The starting design was an antibody Fv that sat with its heavy chain (HC) across a helix and neighboring strands of a VOC domain-containing protein from Sphingomonadales, while its light chain (LC) touched nearby loops. All structures and binding effects described here were computed, not measured.

Target: MAALLAGNSVDVGIVTNNEDAMIGFYCGILGLSLAGEATLPNGARIRRIACGQSVLRLYIPPSPVQPRPDEHWSAVAGLRYCAMRIDNLATVVDDCRREGVTIVQDVVEPRAGVSAALIADPDGNVIELMQVGNGKQQAE

Starting design, numbered sequentially along each chain: VH: EVQLQQSGPELVKPGASVKMSCKASGYTFKHYQMHWNKQSHGKSLEWIGYIFPLNGRTGYNHKFKGKATLTVDKSSSTAYMDVRTLTSEDSAVYYCGRYDEDSGFYWGQGTTLTVSS VL: DVLMTQTPLSLPVSLGDQASISCRSSQTLGSGNVKAKLEWYLQKPGQSPKLLIYKASNRGSGVPDRFSGSGSGTDFTLKISRVEAEDLGVYYCFQRGLSPLTFGGGTKLEIK

Structure prediction before any mutation:
Amino acid sequence: MAALLAGNSVDVGIVTNNEDAMIGFYCGILGLSLAGEATLPNGARIRRIACGQSVLRLYIPPSPVQPRPDEHWSAVAGLRYCAMRIDNLATVVDDCRREGVTIVQDVVEPRAGVSAALIADPDGNVIELMQVGNGKQQAE
Amino acid sequence: EVQLQQSGPELVKPGASVKMSCKASGYTFKHYQMHWNKQSHGKSLEWIGYIFPLNGRTGYNHKFKGKATLTVDKSSSTAYMDVRTLTSEDSAVYYCGRYDEDSGFYWGQGTTLTVSS
Amino acid sequence: DVLMTQTPLSLPVSLGDQASISCRSSQTLGSGNVKAKLEWYLQKPGQSPKLLIYKASNRGSGVPDRFSGSGSGTDFTLKISRVEAEDLGVYYCFQRGLSPLTFGGGTKLEIK
């Protein structure tokens, strides 16, 4: 029996010790918006960051946990990156560079009509920023 | 419960500046963009800009760049807007608004600015 | 700048009528499967605006189900199935997908 999907998107959970830095990156630099929060019975907190139809869920444990080992995203099996399709790739990458965001891979055109770059959040999680076509100017 | 308490009415002369405030409570102030909107008598609303309190980043409507300056004091959970070189066209009600993806703007009660010679 | 044009500017109604307000943007809002960041606000006399609809069609928290939003691209509509006295005021559409963020000119819903 197959799952009956009730939506068109998948949410992503990120465990972090660095709530302010992560919110600063996703909301302060990338310009995403918070979409609710929760406190779980064990004292952990969830900060929901809207990303189109998907939600990035920052899970803040009640006590600090072991940071993720510093490994290149393609060197270890598992969930290693997530991708966002955006319409202002060059502008966002320039903003990221000015703000000191780690640029894992600068803008390239892997195939005709598609541009992409790789950046890292404050915890080193890789985000692919992808643009199809010429893009549009977006609100910050 | 989210609350935004704006400073009281201002009556000022042309050429002066005014700084109005928006004190927030009931949420984590530093994590939500604070926006400002202008409503002139007999006109629609105009978006002025925003500030993200955590890092102080701002974005301005080009029509208000150089006219309005947005700042915050995170320790008092207060956002400020400074409007300079006032003219009668600056007479309006100014609203602060906390932005959230699922609830849009939560608006303060507004600050009435009257610029009169 | 994205121009948001609302029609009509004034909409006289009797209580219990259906009302329909149009908002047209000068540029396409939304992209692919991402819904337009188009909102509707009601400002009652002497009050701050309050959210009714977000993402073109989602009702805000506590908003009665007689309010519905629809549309995509450049054409958006707010409908009120049965107008009540508490619905009177000025309705604004608002887009936040393209900089600068812009409001429509407003539609005044008033008694005939």
């Amino acid at each position: 029996m197959a799952a009956l999907l009730a939506g068109n998107s998948v949410d992503v959970g990120i465990v972090t010790n660095n709530e302010d830095a992560m919110i600063g990156f996703y909301c302060g630099i990338l310009g995403l918006s918070l979409a609710g929060e929760a406190t779980l019975p064990n004292g952990a907190r969830i900060r929901r960051i809207a990303c189109g139809q998907s939600v990035l869920r920052l899970y803040i444990p009640p006590s600090p946990v072991q940071p993720r080992p510093d490994e290149h995203w393609s060197a270890v099996a598992g969930l290693r990156y997530c991708a966002m399709r955006i319409d202002n790739l060059a502008t966002v990458v320039d903003d990221c560079r000015r703000e000191g965001v780690t640029i894992v891979q600068d803008v390239v055109e892997p195939r005709a009509g598609v541009s992409a770059a790789l950046i890292a959040d404050p915890d080193g999680n890789v985000i692919e920023l992808m643009q199809v076509g010429n893009g549009k100017q977006q609100a910050e | 419960e989210v609350q935004l308490q704006q400073s009281g009415p201002e009556l000022v002369k042309p050429g002066a500046s005014v700084k109005m405030s928006c004190k927030a409570s009931g949420y984590t102030f530093k994590h939500y963009q604070m926006h400002w909107n202008k409503q002139s008598h007999g006109k629609s609303l105009e978006w002025i800009g925003y500030i993200f309190p955590l890092n102080g980043r701002t974005g301005y409507n080009h029509k208000f760049k150089g006219k309005a300056t947005l700042t915050v004091d995170k320790s008092s959970s207060t956002a400020y807007m400074d409007v300079r070189t006032l003219t009668s066209e600056d007479s309006a009600v100014y609203y602060c608004g906390r932005y959230d993806e699922d609830s849009g703007f939560y608006w303060g009660q507004g600050t009435t600015l009257t610029v009169s010679s | 700048d994205v121009l948001m044009t609302q029609t009509p500017l004034s909409l006289p109604v009797s209580l219990g009528d259906q009302a329909s307000i149009s908002c047209r943007s000068s540029q396409t809002l939304g992209s692919g499967n991402v819904k337009a960041k188009l909102e509707w606000y009601l400002q009652k006399p002497g009050q701050s605006p309050k959210l009714l609809i977000y993402k073109a069609s989602n009702r805000g928290s506590g908003v009665p189900d007689r309010f519905s939003g629809s549309g995509s691209g450049t054409d958006f509509t707010l409908k009120i199935s049965r107008v009540e006295a508490e619905d009177l005021g000025v309705y604004y559409c608002f887009q936040r997908g393209l900089s600068p963020l812009t409001f429509g000119g407003g539609t005044k819903l008033e008694i005939k």

At the helix, HC K30 formed a salt bridge with target D20, and HC H31, F52 and L54 packed along the stretch from target E19 to G28. HC R57 paired with target D95 and hydrogen-bonded to the backbone of target G28 and I29. HC Y32 rested on target L34, whose backbone bonded to that of HC E101. LC S31 and N33 hydrogen-bonded to target D87 and Q53, respectively.

The first variant, HC D102→Y, replaced a CDR-H3 aspartate that grazed target A35. It was predicted to be neutral and was not kept. The tyrosine packed against A35, but HC R57 lost its bond to target I29, perhaps offsetting the gain.

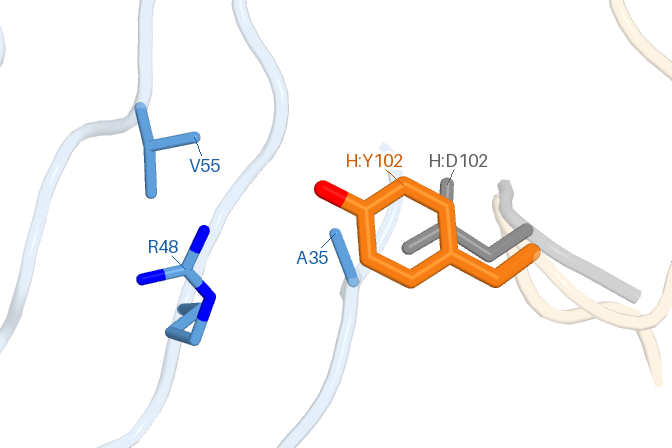
HC D102→Y, with the old side chain in gray, the new one in orange, and target A35, R48 and V55 in blue. The close-ups each come from a single predicted structure, whose polar contacts are dashed; some don't hold up in repeat predictions, and the text doesn't count them.

HC H31→L was paired with LC K55→N. The CDR-H1 histidine had packed against target E19 and I23 and hydrogen-bonded to target D20 and R47, whereas the CDR-L2 lysine only brushed target G52. Predicted affinity fell sharply. The complex could not be modelled reliably, so the new contacts were unknown. Leucine's inability to form histidine's side-chain hydrogen bonds was a plausible cause, though neither mutation was tested alone.

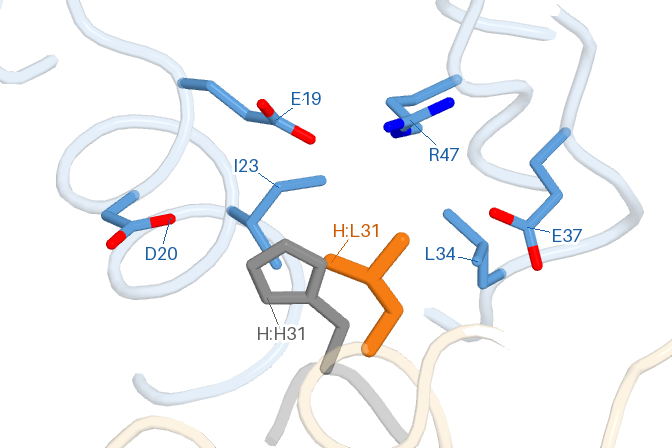
HC H31→L with target E19, D20, I23 and R47.

HC D102→E came with LC N33→D, changing the aspartate beside target A35 and a CDR-L1 asparagine whose backbone bonded to target Q53. The pair ranked higher and became the working design. HC E102 packed against A35 and formed a salt bridge with target R48, while LC D33 kept the backbone bond. Glutamate's extra methylene may have supplied useful reach, although the gain belonged to the pair.

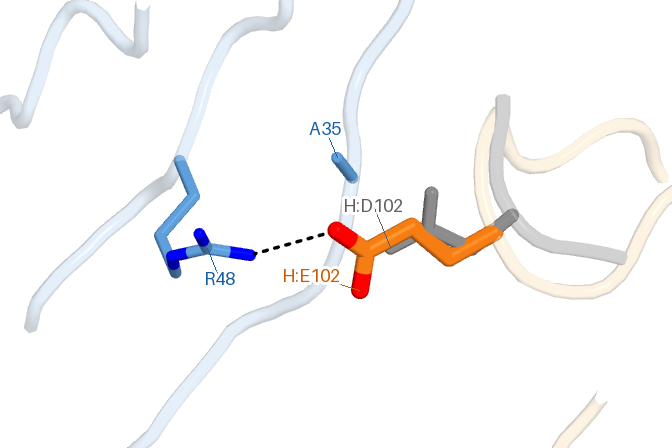
HC D102→E with target A35 and R48.

LC S31→N altered the CDR-L1 serine that hydrogen-bonded to target D87. Predicted affinity held about level, and serine stayed. Asparagine made the same bond, suggesting that either polar side chain could serve.

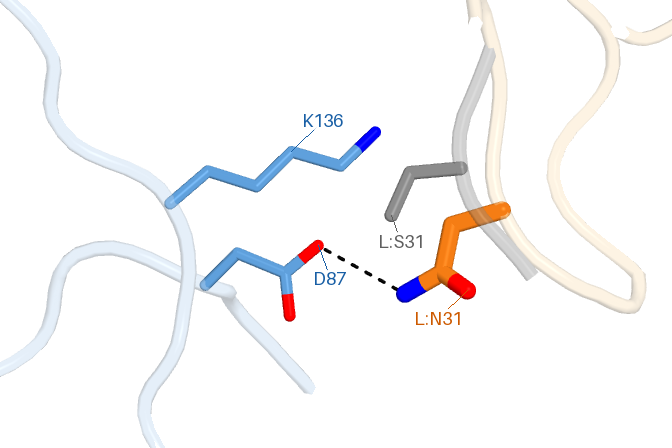
LC S31→N with target D87 and K136.

LC L101→Y exchanged a CDR-L3 leucine that had no persistent contact with the target. The variant ranked about the same and was set aside. Tyrosine found no lasting partner either, which probably explained the result.

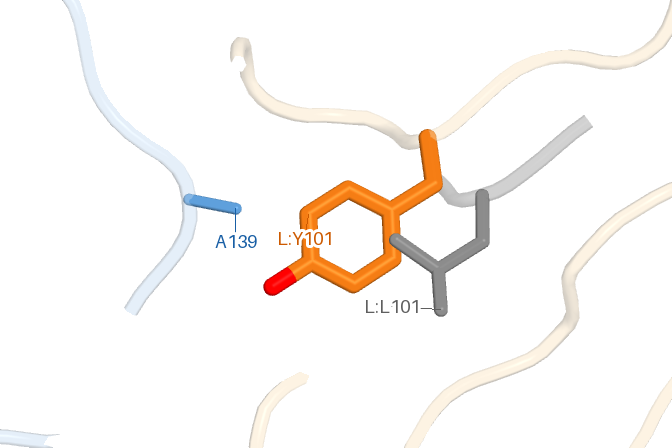
LC L101→Y with target A139.

Also in CDR-L3, LC S99→N replaced a serine that skimmed target A139. The mutation was computed to be neutral and was not adopted. Asparagine brushed target Q138, A139 and E140 at the C terminus, apparently too lightly to matter.

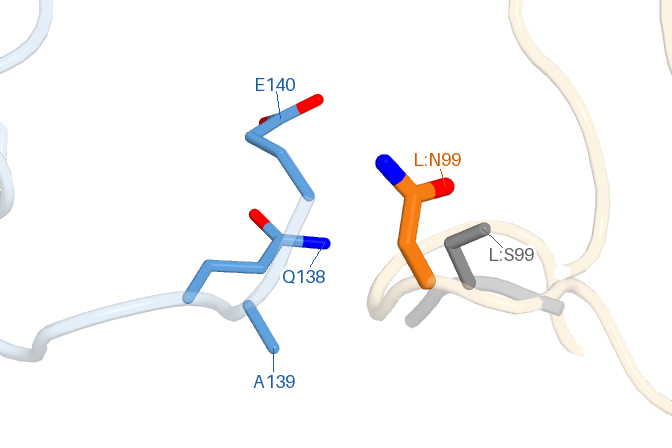
LC S99→N with target Q138, A139 and E140.

LC A36→S added a hydroxyl to a CDR-L1 residue that made no stable target contact. It was predicted to be beneficial and joined the working design. Serine did not engage the target either, so the contacts left this gain unexplained.

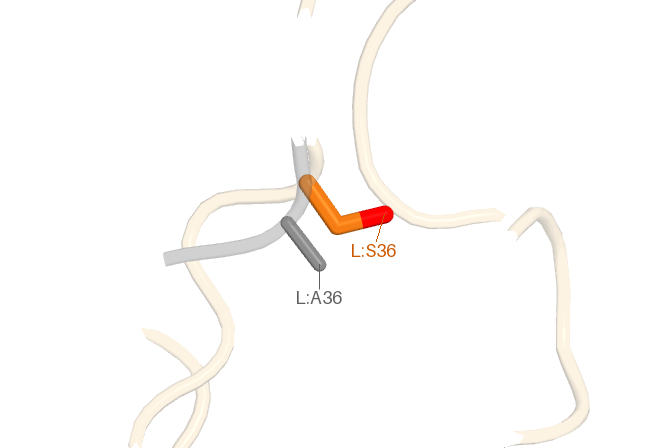
LC A36→S, with no target residue near enough to be drawn.

HC H31→N, LC D33→W and LC S99→G were tried together. The histidine had been nestled among target E19, D20, I23 and R47, the aspartate by then had no steady partner, and the serine grazed target Q138 and E140. The variant was predicted to bind far more weakly. HC N31 retained only the packing against I23, while LC W33 and G99 merely brushed target R85 and A139, respectively. New contacts from HC T28 and Y32 to target E37 did not compensate. Losing the histidine's hydrogen bonds was again a likely cause, though not an isolated one.

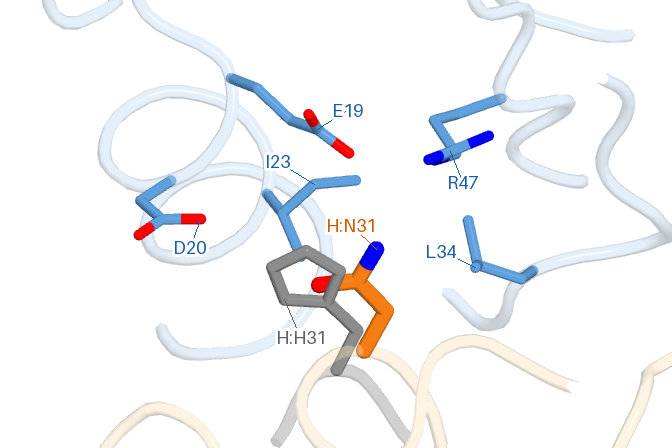
HC H31→N with target E19, D20, I23 and R47.

Another variant combined HC G59→F in CDR-H2 with LC G30→T and LC K55→Q. HC G59 had no regular contact, LC G30 lightly touched target K136, and LC K55 at this stage hydrogen-bonded to the backbone of target G52. Predicted affinity rose, and all three entered the working design. HC F59 grazed target E140, LC T30 still brushed K136, and LC Q55 let go of G52. Elsewhere, LC D33 regained its bond to target Q53, and HC L54 stopped packing against target I23. These mixed changes offered no clear explanation.

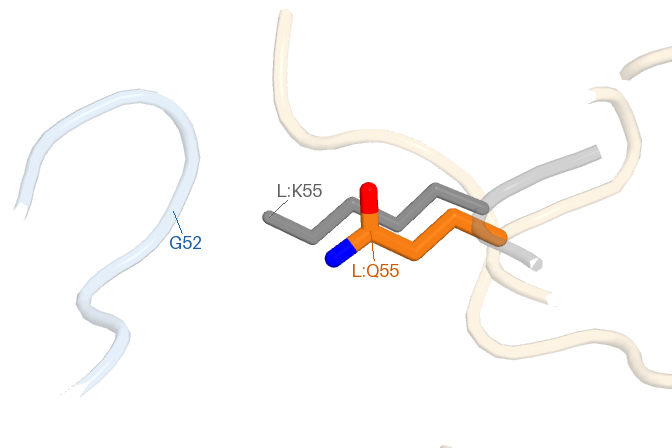
LC K55→Q with target G52.

HC L54→T shortened a CDR-H2 side chain that lay against target D20. It was computed to be unfavorable. Threonine only skimmed target G24, and the lost packing presumably outweighed a restored bond from HC R57 to target I29.

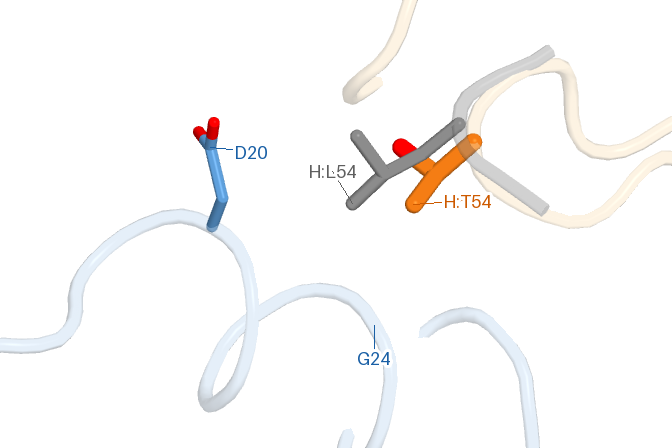
HC L54→T with target D20 and G24.

HC D100→R and HC E102→P in CDR-H3 were combined with LC S31→T. The aspartate had grazed target L34 through G36, the glutamate packed against target A35 but no longer bridged to target R48, and the serine bonded to target D87. This variant ranked far lower. Arginine made only glancing contacts, proline lost A35, threonine lost the D87 bond, and HC Y99 no longer packed against target S33. Proline may also have distorted the loop, but the effects could not be separated.

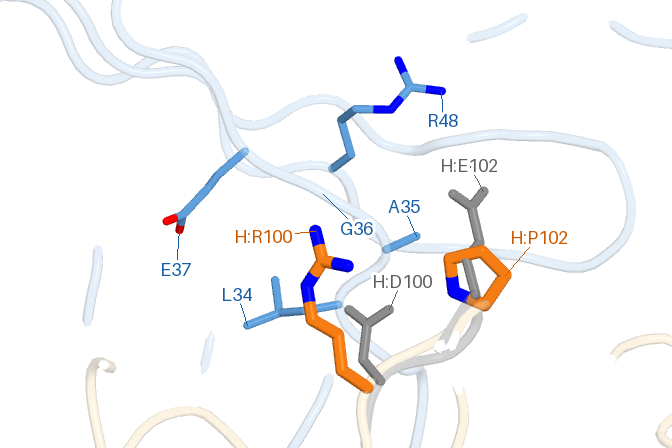
HC D100→R and E102→P with target L34, A35, G36, E37 and R48.

HC L54→Y, F59→M and E102→R changed residues that had packed against target D20, brushed target E140 and rested on target A35, respectively. The set was predicted to be deleterious. Tyrosine spread over target D20, A21 and G24, methionine made no stable contact, and arginine stayed on A35. HC Y32 and R57 each gained a hydrogen bond, but R57 lost a salt bridge it had acquired with target E99. That loss, or placing a positive charge near target R48, may have outweighed the broader packing.

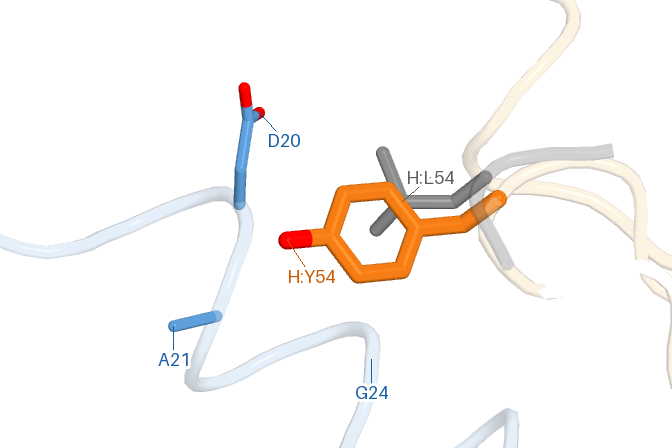
HC L54→Y with target D20, A21 and G24.

HC Y32→I swapped the CDR-H1 ring lying on target L34 for a branched aliphatic side chain. Predicted affinity fell. Isoleucine still packed against L34 and HC R57 regained target I29, but HC Y99 lost its packing with target S33. The ring may therefore have helped position CDR-H3.

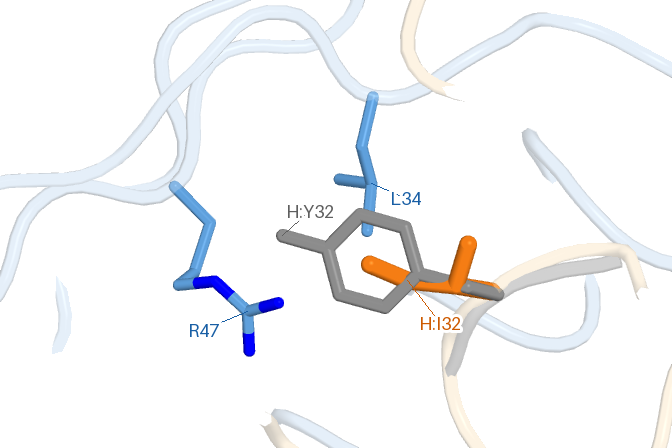
HC Y32→I with target L34 and R47.

HC F52→Y, N55→D and Y99→D were introduced together. The phenylalanine had covered target C27 and G28, the asparagine grazed target G24 and G28, and the tyrosine packed against target S33. The variant was predicted to bind more weakly. HC Y52 preserved the packing, but both aspartates made only faint contact, and HC R57 lost its salt bridge with target D95. Added negative charge probably suited this acidic surface poorly, despite new bonds from HC T28 and Y32 to target E37.

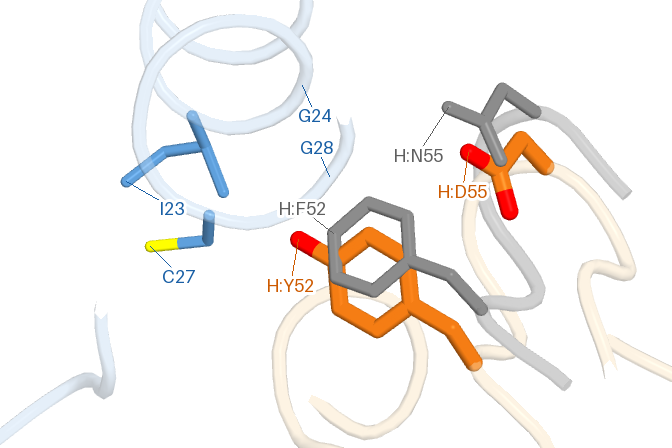
HC F52→Y and N55→D with target I23, G24, C27 and G28.

HC N55→G and HC D100→Y accompanied LC S31→N. The two HC residues had lightly touched the target helix and the target L34 to G36 segment, respectively, and the serine bonded to target D87. The combination ranked lower. HC Y100 packed against target L34 and A35 and bonded to the G36 backbone, LC N31 kept D87, and HC G55 lost contact. HC R57 shifted toward target I29 and D95, giving up its bonds to target G28 and E99. Glycine may have loosened CDR-H2 at a cost greater than any benefit from tyrosine.

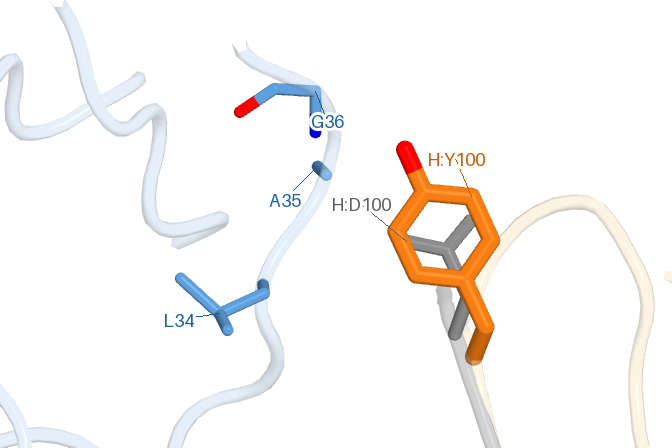
HC D100→Y with target L34, A35 and G36.

The best design carried HC G59→F and D102→E with LC G30→T, N33→D, A36→S and K55→Q. It ranked far higher than the start, and its interface was predicted with confidence.

Final design: VH: EVQLQQSGPELVKPGASVKMSCKASGYTFKHYQMHWNKQSHGKSLEWIGYIFPLNGRTFYNHKFKGKATLTVDKSSSTAYMDVRTLTSEDSAVYYCGRYDEESGFYWGQGTTLTVSS VL: DVLMTQTPLSLPVSLGDQASISCRSSQTLTSGDVKSKLEWYLQKPGQSPKLLIYQASNRGSGVPDRFSGSGSGTDFTLKISRVEAEDLGVYYCFQRGLSPLTFGGGTKLEIK

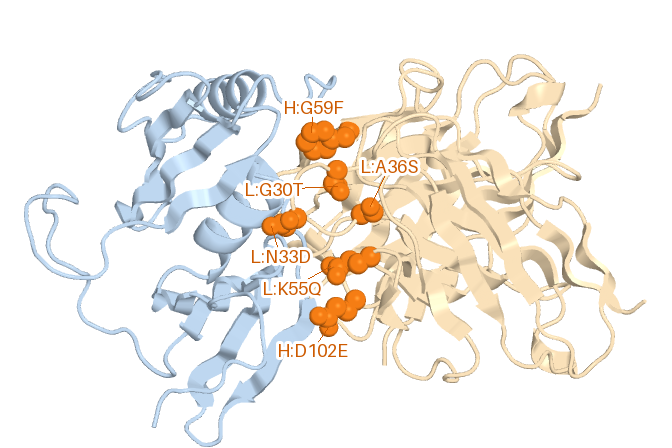
The final complex, with the target in pale blue, the binder in pale orange and side chains that differ from the start as orange spheres.

Overall, the predictions favored preserving the HC contacts along the target helix: a positive charge at HC K30 for target D20, histidine at HC 31 for both packing and hydrogen bonds, an aromatic ring at HC 52, leucine at HC 54, and HC R57 paired with target D95 and E99. Around target S33 to A35, they favored tyrosines at HC 32 and 99 and glutamate at HC 102, alongside the backbone bond from HC E101. At LC 31, either serine or asparagine could bond to target D87. Changes to avoid were threonine at HC 54 and isoleucine at HC 32 and, on the evidence of combined mutations only, replacing HC H31, N55 or D100, or introducing aspartate at HC 99 or proline or arginine at HC 102. Extra packing from a larger side chain brought no predicted gain in variants where HC R57 lost bonds.